Side-chain changes in a minibinder against a HIT family hydrolase

Target, a HIT family hydrolase from Sphingomonadaceae: MSLVGTYDPDNVFAKILRGELPCHRIWEDEDTLAFLDLFPQSPGHSLIIPKRGQARNLLDLDEASIAPLFRRAQMLMRVLVAELDPVGVQLLQFNGGDGGQSVFHVHVHLVPRFAGQALGIHAQQRGDPGELDAMAQRLRARIAQGEGGASEA

Starting binder, 69 residues: MKKYKGYLDDEPTEEELEKFLENFKKSVKEYRKEGLEESVEFDLFVAYMSQVFYNHPKSEKEFEKILNE

Co-folded model of the target and the binder:
């Protein structure tokens, strides 16, 4: 799909927001939804999407949604660090199919990295539903406790 | 009244599972009509939908039947 185009309201993330598809939810507020990637590159690989507007990628994102999206990315990154103790965390956002974008509803990846794990060479495999459910429960519990550097701002 | 929003931290009722299967059947029909069965979008759609039916054997069987038609 091209870098610029018309928002398709039947994309999978739009369907998740409407409740037509499920997800392993981590956090939801008025502005954002965070959930686990079904094809995780590492434990805790998370996605964060804006709930307002119909932005395909960063080119289309309303300015009012920029700060809430990145505040949530910051909060969740702190939670991932506290709960999983990674050696690094990638924050990625892709624009256009040739830029690596596969779902045309803007989303931010948080990818925790661990010692001994090779980058960028993995065959992506579907995550086990039980393990994803357990991971989402762990992250939700950490957020609810207000620990691990999560920000309530 | 509790409302299921498609979040797997809330167990769907039997009625909600039947609704998901109905919507899945309609969506698969549309993807097939448009020739999109080989698309990344369809693969993701199937992957997300299948999470609803994990640990629900009757619904999981029907899901697989719809997918393999």
């Amino acid at each position: 799909m091209s870098l610029v185009g018309t928002y398709d309201p039947d994309n999978v993330f739009a369907k998740i927001l409407r409740g037509e598809l499920p997800c392993h939810r981590i956090w939801e507020d008025e502005d954002t939804l965070a959930f686990l990637d079904l094809f995780p590159q590492s434990p805790g690989h998370s996605l964060i999407i804006p709930k307002r507007g119909q932005a395909r990628n960063l080119l289309d994102l309303d300015e009012a949604s920029i700060a809430p999206l990145f505040r949530r990315a910051q909060m969740l990154m702190r939670v991932l660090v506290a709960e999983l103790d990674p050696v690094g965390v990638q924050l990625l956002q892709f624009n256009g199919g040739d830029g690596g974008q596969s779902v045309f509803h803007v989303h931010v990846h948080l990818v925790p990295r661990f010692a001994g794990q090779a980058l960028g060479i993995h065959a992506q495999q579907r995550g086990d539903p039980g393990e994803l459910d357990a991971m989402a429960q762990r992250l939700r519990a950490r957020i609810a406790q207000g620990e691990g550097g999560a920000s309530e701002a | 009244m509790k409302k299921y929003k498609g979040y797997l931290d809330d167990e769907p009722t039997e009625e909600e599972l039947e609704k998901f299967l109905e919507n899945f059947k309609k969506s698969v029909k549309e993807y097939r009509k448009e020739g999109l069965e080989e698309s990344v979008e369809f693969d993701l759609f199937v992957a997300y939908m299948s999470q609803v039916f994990y640990n629900h054997p009757k619904s999981e069987k029907e899901f697989e039947k719809i997918l393999n038609e």

The site on the target combines a hydrophobic patch (Val12, Phe13, Ile16, Leu21, Pro22, Phe35, Leu38, Phe39) with polar and charged residues such as His24, Arg25, Glu28, Arg126 and Arg140. The binder meets it with an N-terminal loop and its first two helices.

Structures and outcomes here are all computed, not measured, with each effect inferred by comparing modelled interfaces. Each variant is made from, and judged against, the best design so far, called the parent. Changes always refer to binder residues.

1. Q: Ser27, in helix 1, grazes target Lys15. What does Ser27→Ile do? A: It gives a predicted loss, and the starting design remains the parent. The variant cannot be placed on the target with confidence, so there are no reliable contacts to explain why.

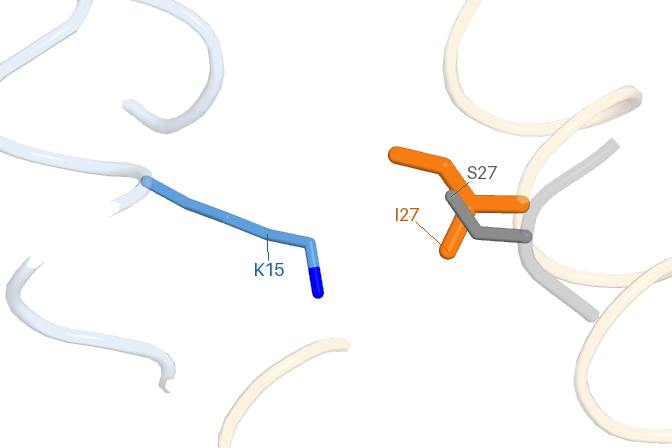
Ser27→Ile beside target Lys15, with the old side chain in gray, the new one in orange and target residues in blue. Throughout, dashed lines are the polar contacts of just the one model drawn; the description keeps to bonds found in a majority of the models.

2. Q: Phe45, in helix 2, lies against target Lys15 and Leu21, while Ser59, in helix 3, has no consistent target contact. How do Phe45→Ile and Ser59→Tyr fare together? A: The pair brings a predicted gain, and both changes are carried forward. Ile45 keeps Leu21 but leaves Lys15, and Tyr59 finds no steady partner. Elsewhere, binder Phe20 reaches target Pro22, and binder Lys5 forms a salt bridge with target Glu28 while nearing the like charge of target Lys51. A smaller hydrophobic residue at 45 may let the binder settle differently, but neither change is tested alone.

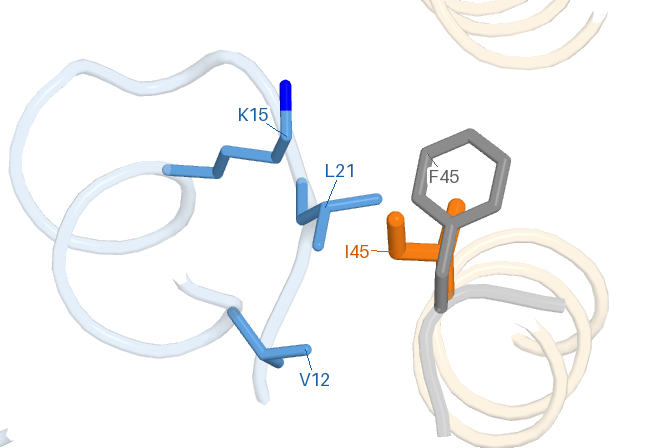
Phe45→Ile with target Val12, Lys15 and Leu21.

3. Q: Lys2, in the N-terminal loop, makes no lasting contact, whereas Tyr48, in helix 2, sits among target Val12, Ile16, Leu21, Pro22, Phe35 and Leu38. What follows from Lys2→Trp with Tyr48→Gln? A: A large predicted loss follows, and the parent stays. No dependable binding arrangement emerges. Taking an aromatic ring out of the hydrophobic patch is the likelier cause, though Trp2 may contribute.

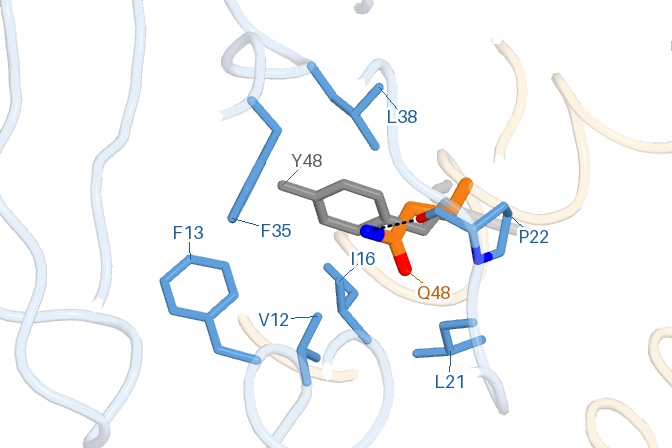
Tyr48→Gln among target Val12, Phe13, Ile16, Leu21, Pro22, Phe35 and Leu38.

4. Q: In the parent carrying Ile45 and Tyr59, Ser27 still just brushes target Lys15. What does Ser27→Ile do here? A: This time the result is a predicted gain, and Ile27 joins the parent. It lightly touches target Lys15 and Leu21. Perhaps isoleucine fits the edge of the hydrophobic patch only once the bulky Phe45 is gone, although such faint contacts cannot establish that. The same change can have opposite effects in different backgrounds.

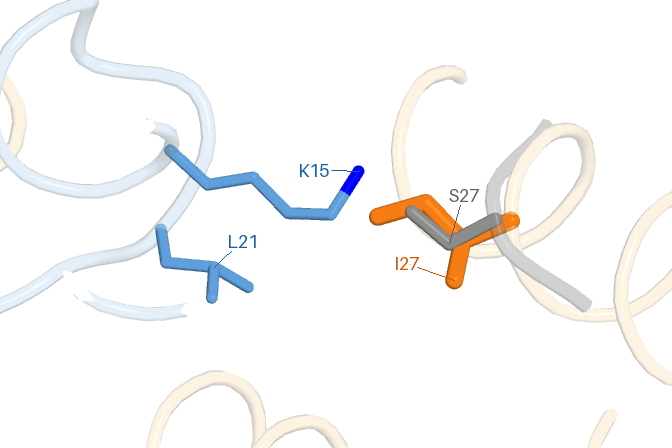
Ser27→Ile with target Lys15 and Leu21.

5. Q: In helix 2, Leu44 rests on target Val12, and Gln51 hydrogen-bonds to target His24 while touching Leu38 and Pro129. What comes of Leu44→Phe with Gln51→Ser? A: The variant shows a predicted loss and is set aside. Phe44 spreads over target Val12, Phe39, Ser102 and Val103, while Ser51 keeps the His24 bond but gives up Leu38 and Pro129. Neighbouring binder residues add contacts, yet binder Tyr7 loses its hydrogen bond to target Glu28. The larger ring may disturb the fit elsewhere, so more contact need not mean a better interface.

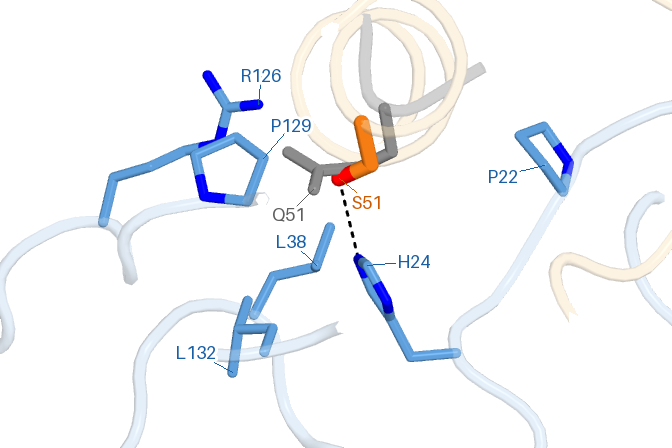
Gln51→Ser with target Pro22, His24, Leu38, Arg126, Pro129 and Leu132.

6. Q: What about Gln51→Ser alone, replacing the same contacts with target His24, Leu38 and Pro129? A: The prediction is essentially unchanged, and the parent keeps Gln51. Ser51 hydrogen-bonds to target His24 and Arg126, and binder Ala47 gains a backbone hydrogen bond to that arginine. These polar contacts may offset the lost packing. The comparison points to Phe44, alone or combined with Ser51, as the source of the loss in variant 5.

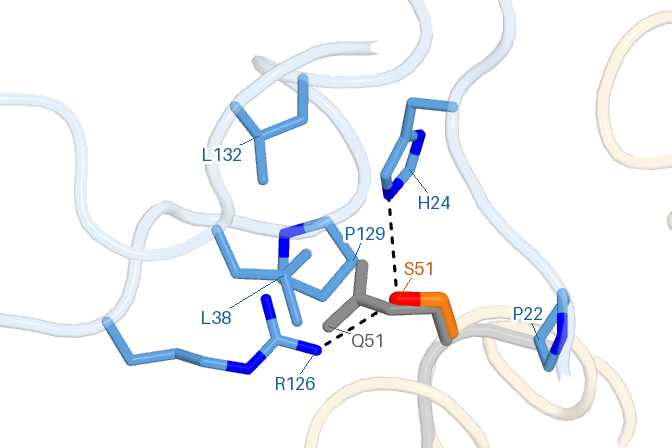
Gln51→Ser near target His24, Leu38, Arg126 and Pro129.

7. Q: Asp9, in the N-terminal loop, forms salt bridges with target Arg25 and Arg140, and Phe20, in helix 1, covers target Leu21 and Pro22. How does the design respond to Asp9→Gln with Phe20→Val? A: It suffers a large predicted loss, so neither change is kept. The binder's position becomes uncertain. Glutamine lacks the charge that complements the arginines, and valine has much less reach than phenylalanine, so either change could be responsible.

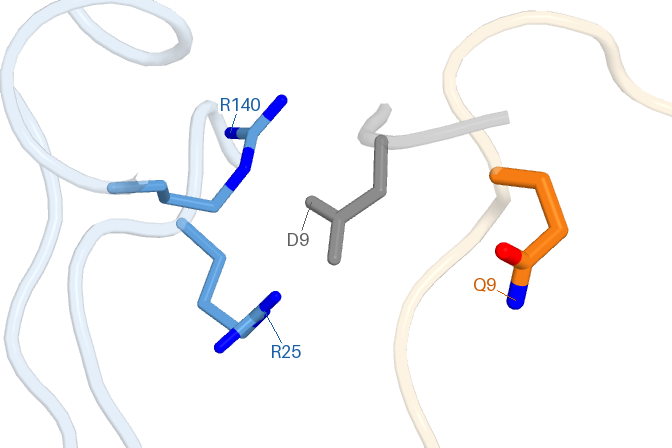
Asp9→Gln with target Arg25 and Arg140, the variant overlaid on the parent's pose.

8. Q: With Asp9 left in place, what happens when Phe20→Ser removes the ring lying on target Leu21 and Pro22? A: The predicted loss is large, and the parent stands. No trustworthy placement is found. This single change shows that position 20 matters in its own right, probably because a small polar side chain cannot cover that nonpolar stretch of target loop.

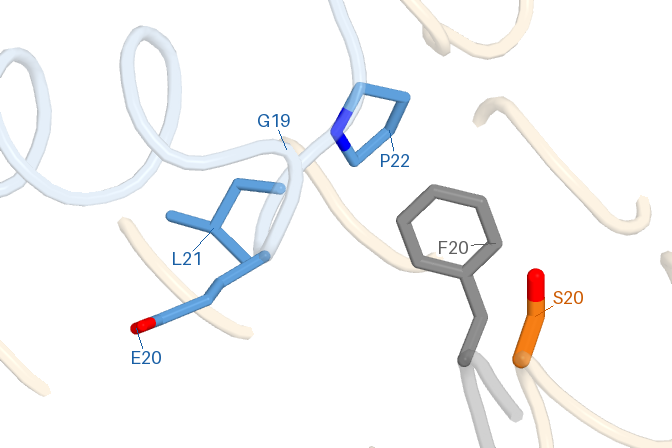
Phe20→Ser with target Gly19, Glu20, Leu21 and Pro22.

9. Q: Asn23, in helix 1, skims target Gly19 and Glu20, and Tyr48 nestles against target Val12, Phe13, Ile16, Leu21, Phe35 and Leu38. What is the effect of Asn23→Gln with Tyr48→Gln? A: Together they cause a large predicted loss and are dropped. Gln23 leans on target Glu20. Gln48 retains Ile16, Leu21 and Leu38 and hydrogen-bonds to the backbone of target Pro22, but no longer reaches Val12, Phe13 or Phe35. Both variants with Gln48 fare badly, suggesting that an amide cannot replace the ring here, although the change is never isolated.

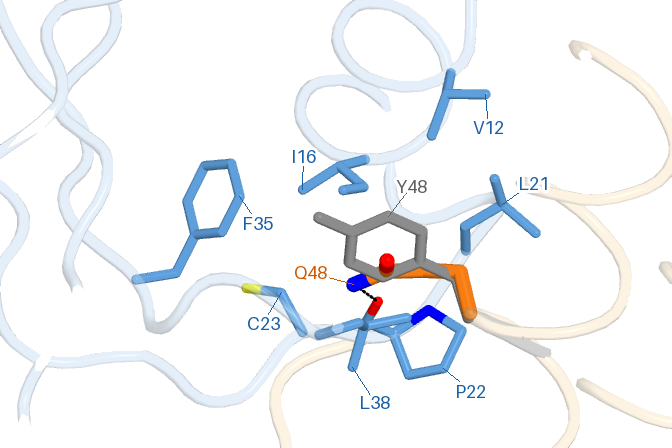
Tyr48→Gln with target Val12, Ile16, Leu21, Pro22, Cys23, Phe35 and Leu38.

10. Q: Lys2 has no regular partner on the target. What does Lys2→Arg, which preserves its positive charge, do? A: It produces a large predicted gain, and this variant becomes the parent. Arg2 has no regular partner either. Binder Lys5 is no longer close to target Lys51, which may ease repulsion, but binder Asp9 loses its salt bridge to target Arg140 and binder Phe20 leaves target Pro22. The contacts do not explain a gain of this size.

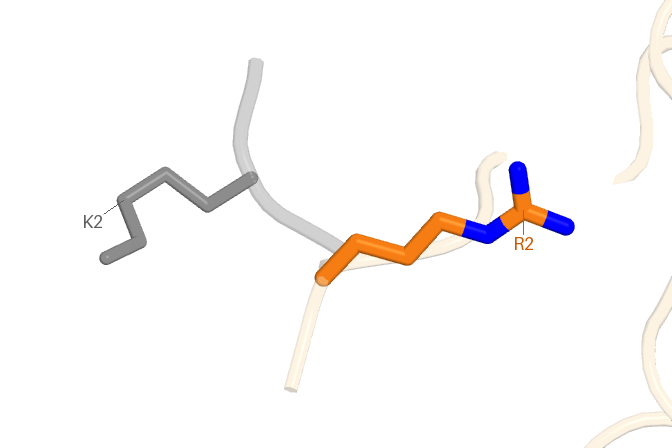
Lys2→Arg, with the earlier binder overlaid on the variant's pose and no target residue near enough to draw.

11. Q: Val40, in helix 2, is only just in touch with target Ser102. How does Val40→Glu fare? A: It comes out about level with the parent, which keeps Val40. Glu40 has the same marginal contact, and binder Leu44 picks up target Val12. The position seems peripheral enough to accept a charge.

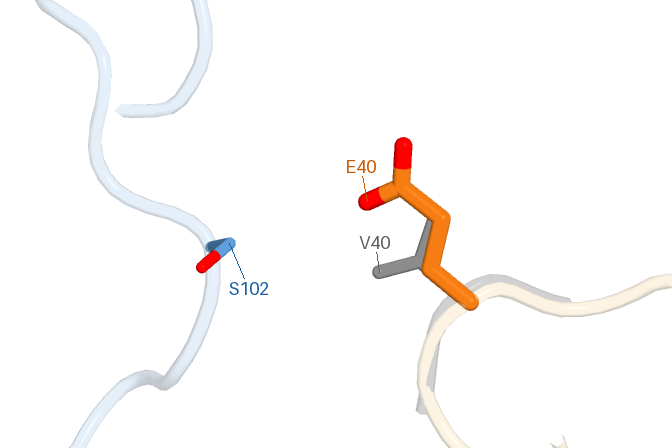
Val40→Glu beside target Ser102.

12. Q: Glu41, in helix 2, sits near the like charge of target Asp8, and Tyr54, in the loop after that helix, lies on target Pro129. What do Glu41→Gly and Tyr54→Lys do together? A: The outcome is a large predicted loss, leaving the parent as it is. Gly41 grazes target Val12, which binder Leu44 also contacts, and Lys54 still meets Pro129. Any relief of repulsion may be outweighed by glycine destabilizing the helix, or by the loss of an aromatic ring against proline. These possibilities cannot be separated here.

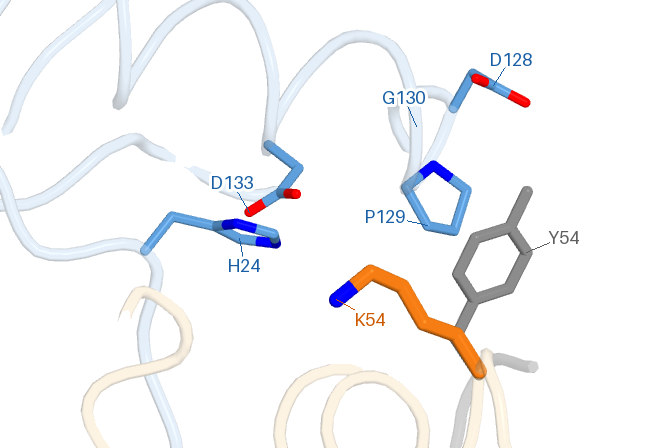
Tyr54→Lys with target His24, Asp128, Pro129, Gly130 and Asp133.

13. Q: Met49, in helix 2, presses against target Leu21. What results from Met49→Lys? A: A large predicted loss results, and Met49 stays. The modelled complex is too uncertain to supply contacts. Lysine is similar to methionine in length, but it would probably bury a charge where binder Phe20, Ile45 and Tyr48 also gather around Leu21.

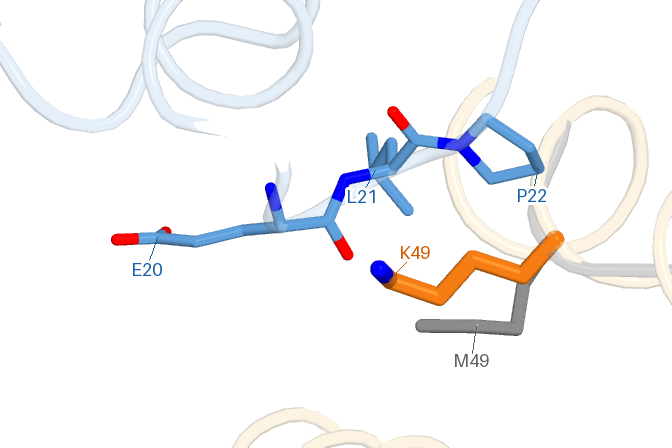
Met49→Lys with target Glu20, Leu21 and Pro22, the variant overlaid on the parent's pose.

14. Q: Phe20 now lies along target Glu20 and Leu21, and Ser50, in helix 2, hydrogen-bonds to target Arg126. How do Phe20→Asn and Ser50→Tyr perform? A: They give a large predicted loss, and neither is retained. The binder has no convincing position on the target. As with serine in variant 8, a polar residue at 20 could be enough to account for this, so the effect of the bulky Tyr50 remains unknown.

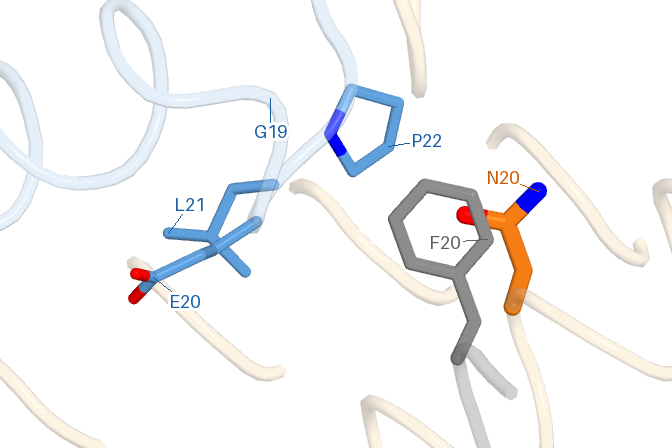
Phe20→Asn with target Gly19, Glu20, Leu21 and Pro22.

15. Q: Gly6, in the N-terminal loop, shares a backbone-to-backbone hydrogen bond with target Cys23. What does Gly6→Phe do? A: The prediction is a large loss, so the parent keeps glycine. Phe6 touches target Pro22, but the backbone bond disappears. Binder Lys5 moves against target Leu17 and near target Lys51, and binder Tyr48 loses target Phe13 and Phe35. Glycine probably permits a close backbone approach that a bulky side chain obstructs, with effects reaching the hydrophobic patch.

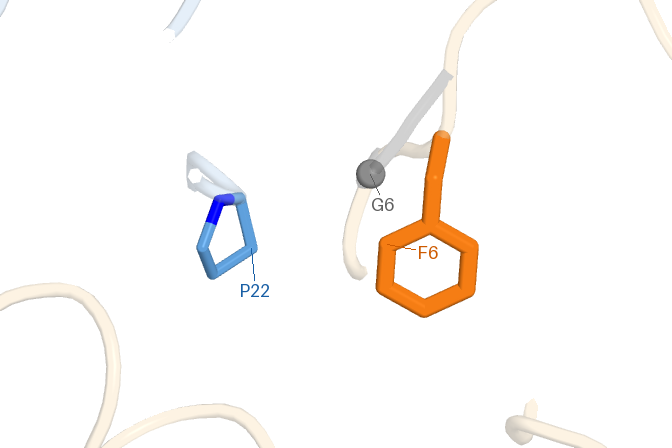
Gly6→Phe beside target Pro22.

16. Q: Leu8, in the same loop, fits against target Pro22, Cys23 and His24 and pairs its backbone with that of Cys23. What happens with Leu8→Glu? A: There is a large predicted loss, and the change is discarded. The binder shifts, and Glu8 holds no stable contact. Binder Gly6 loses its bond to target Cys23, binder Tyr7 its packing there, and binder Lys5 its salt bridge to target Glu28. New contacts, such as binder Tyr4 on target Trp27, do not compensate. A carboxylate seems poorly suited to this snug spot and may unseat the loop.

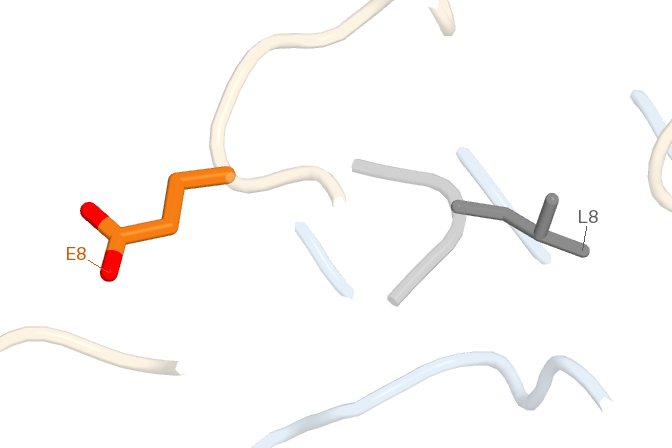
Leu8→Glu, with the earlier binder overlaid on the variant's pose and no target residue near enough to draw.

17. Q: In the parent carrying Arg2, Gln51 still bonds to target His24 and touches Leu38 and Pro129. What does Gln51→Ser do in this setting? A: There is no appreciable predicted gain or loss, and the parent is retained. Ser51 now hydrogen-bonds only to target Arg126, while binder Leu44 adds target Val12. As in variant 6, an alternative polar contact may make up for what glutamine provided.

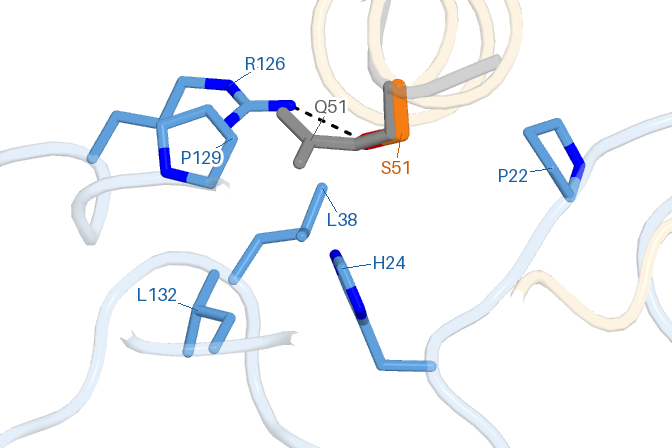
Gln51→Ser among target Pro22, His24, Leu38, Arg126, Pro129 and Leu132.

The best design overall is variant 10, which carries Lys2→Arg, Ser27→Ile, Phe45→Ile and Ser59→Tyr. It represents a large predicted gain over the start, and its interface is modelled with confidence.

Final binder: MRKYKGYLDDEPTEEELEKFLENFKKIVKEYRKEGLEESVEFDLIVAYMSQVFYNHPKYEKEFEKILNE

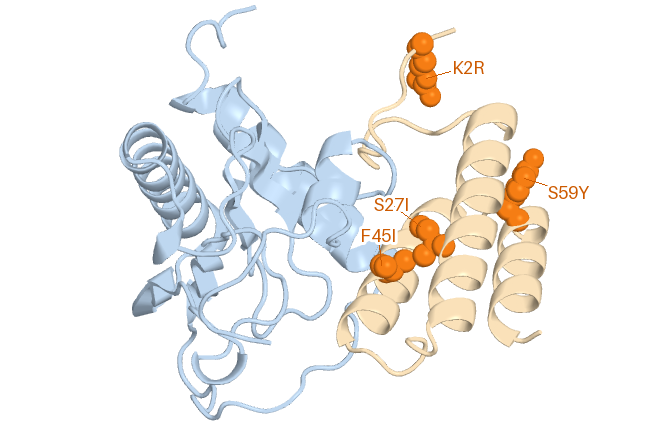
The whole final complex, with the target in pale blue, the binder in pale orange and the side chains that differ from the start as orange spheres.

Against this target, the predictions favor hydrophobic cover around target Leu21 and the adjoining patch. That means an aromatic ring at binder position 48, a large nonpolar residue such as Phe20 and an uncharged one such as Met49. Isoleucines at 45 and 27 suit the edge, although Ile27 helps only once Ile45 and Tyr59 are present.

They also favor a binder loop paired with the backbone of target Cys23, with glycine at 6 and a hydrophobic residue such as leucine at 8. Alongside it, binder Lys5 and Tyr7 engage target Glu28, and binder Asp9 pairs with target Arg25, though none of these is tested alone. Arginine is preferred to lysine at binder position 2, for reasons the contacts leave unclear. Position 51 accepts glutamine or serine, and position 40 valine or glutamate.

The predictions argue against small polar residues at binder position 20, glutamate at 8, lysine at 49 and bulk at 6. Evidence from paired changes also weighs against glutamine at 48, phenylalanine at 44, and glycine at 41 combined with lysine at 54.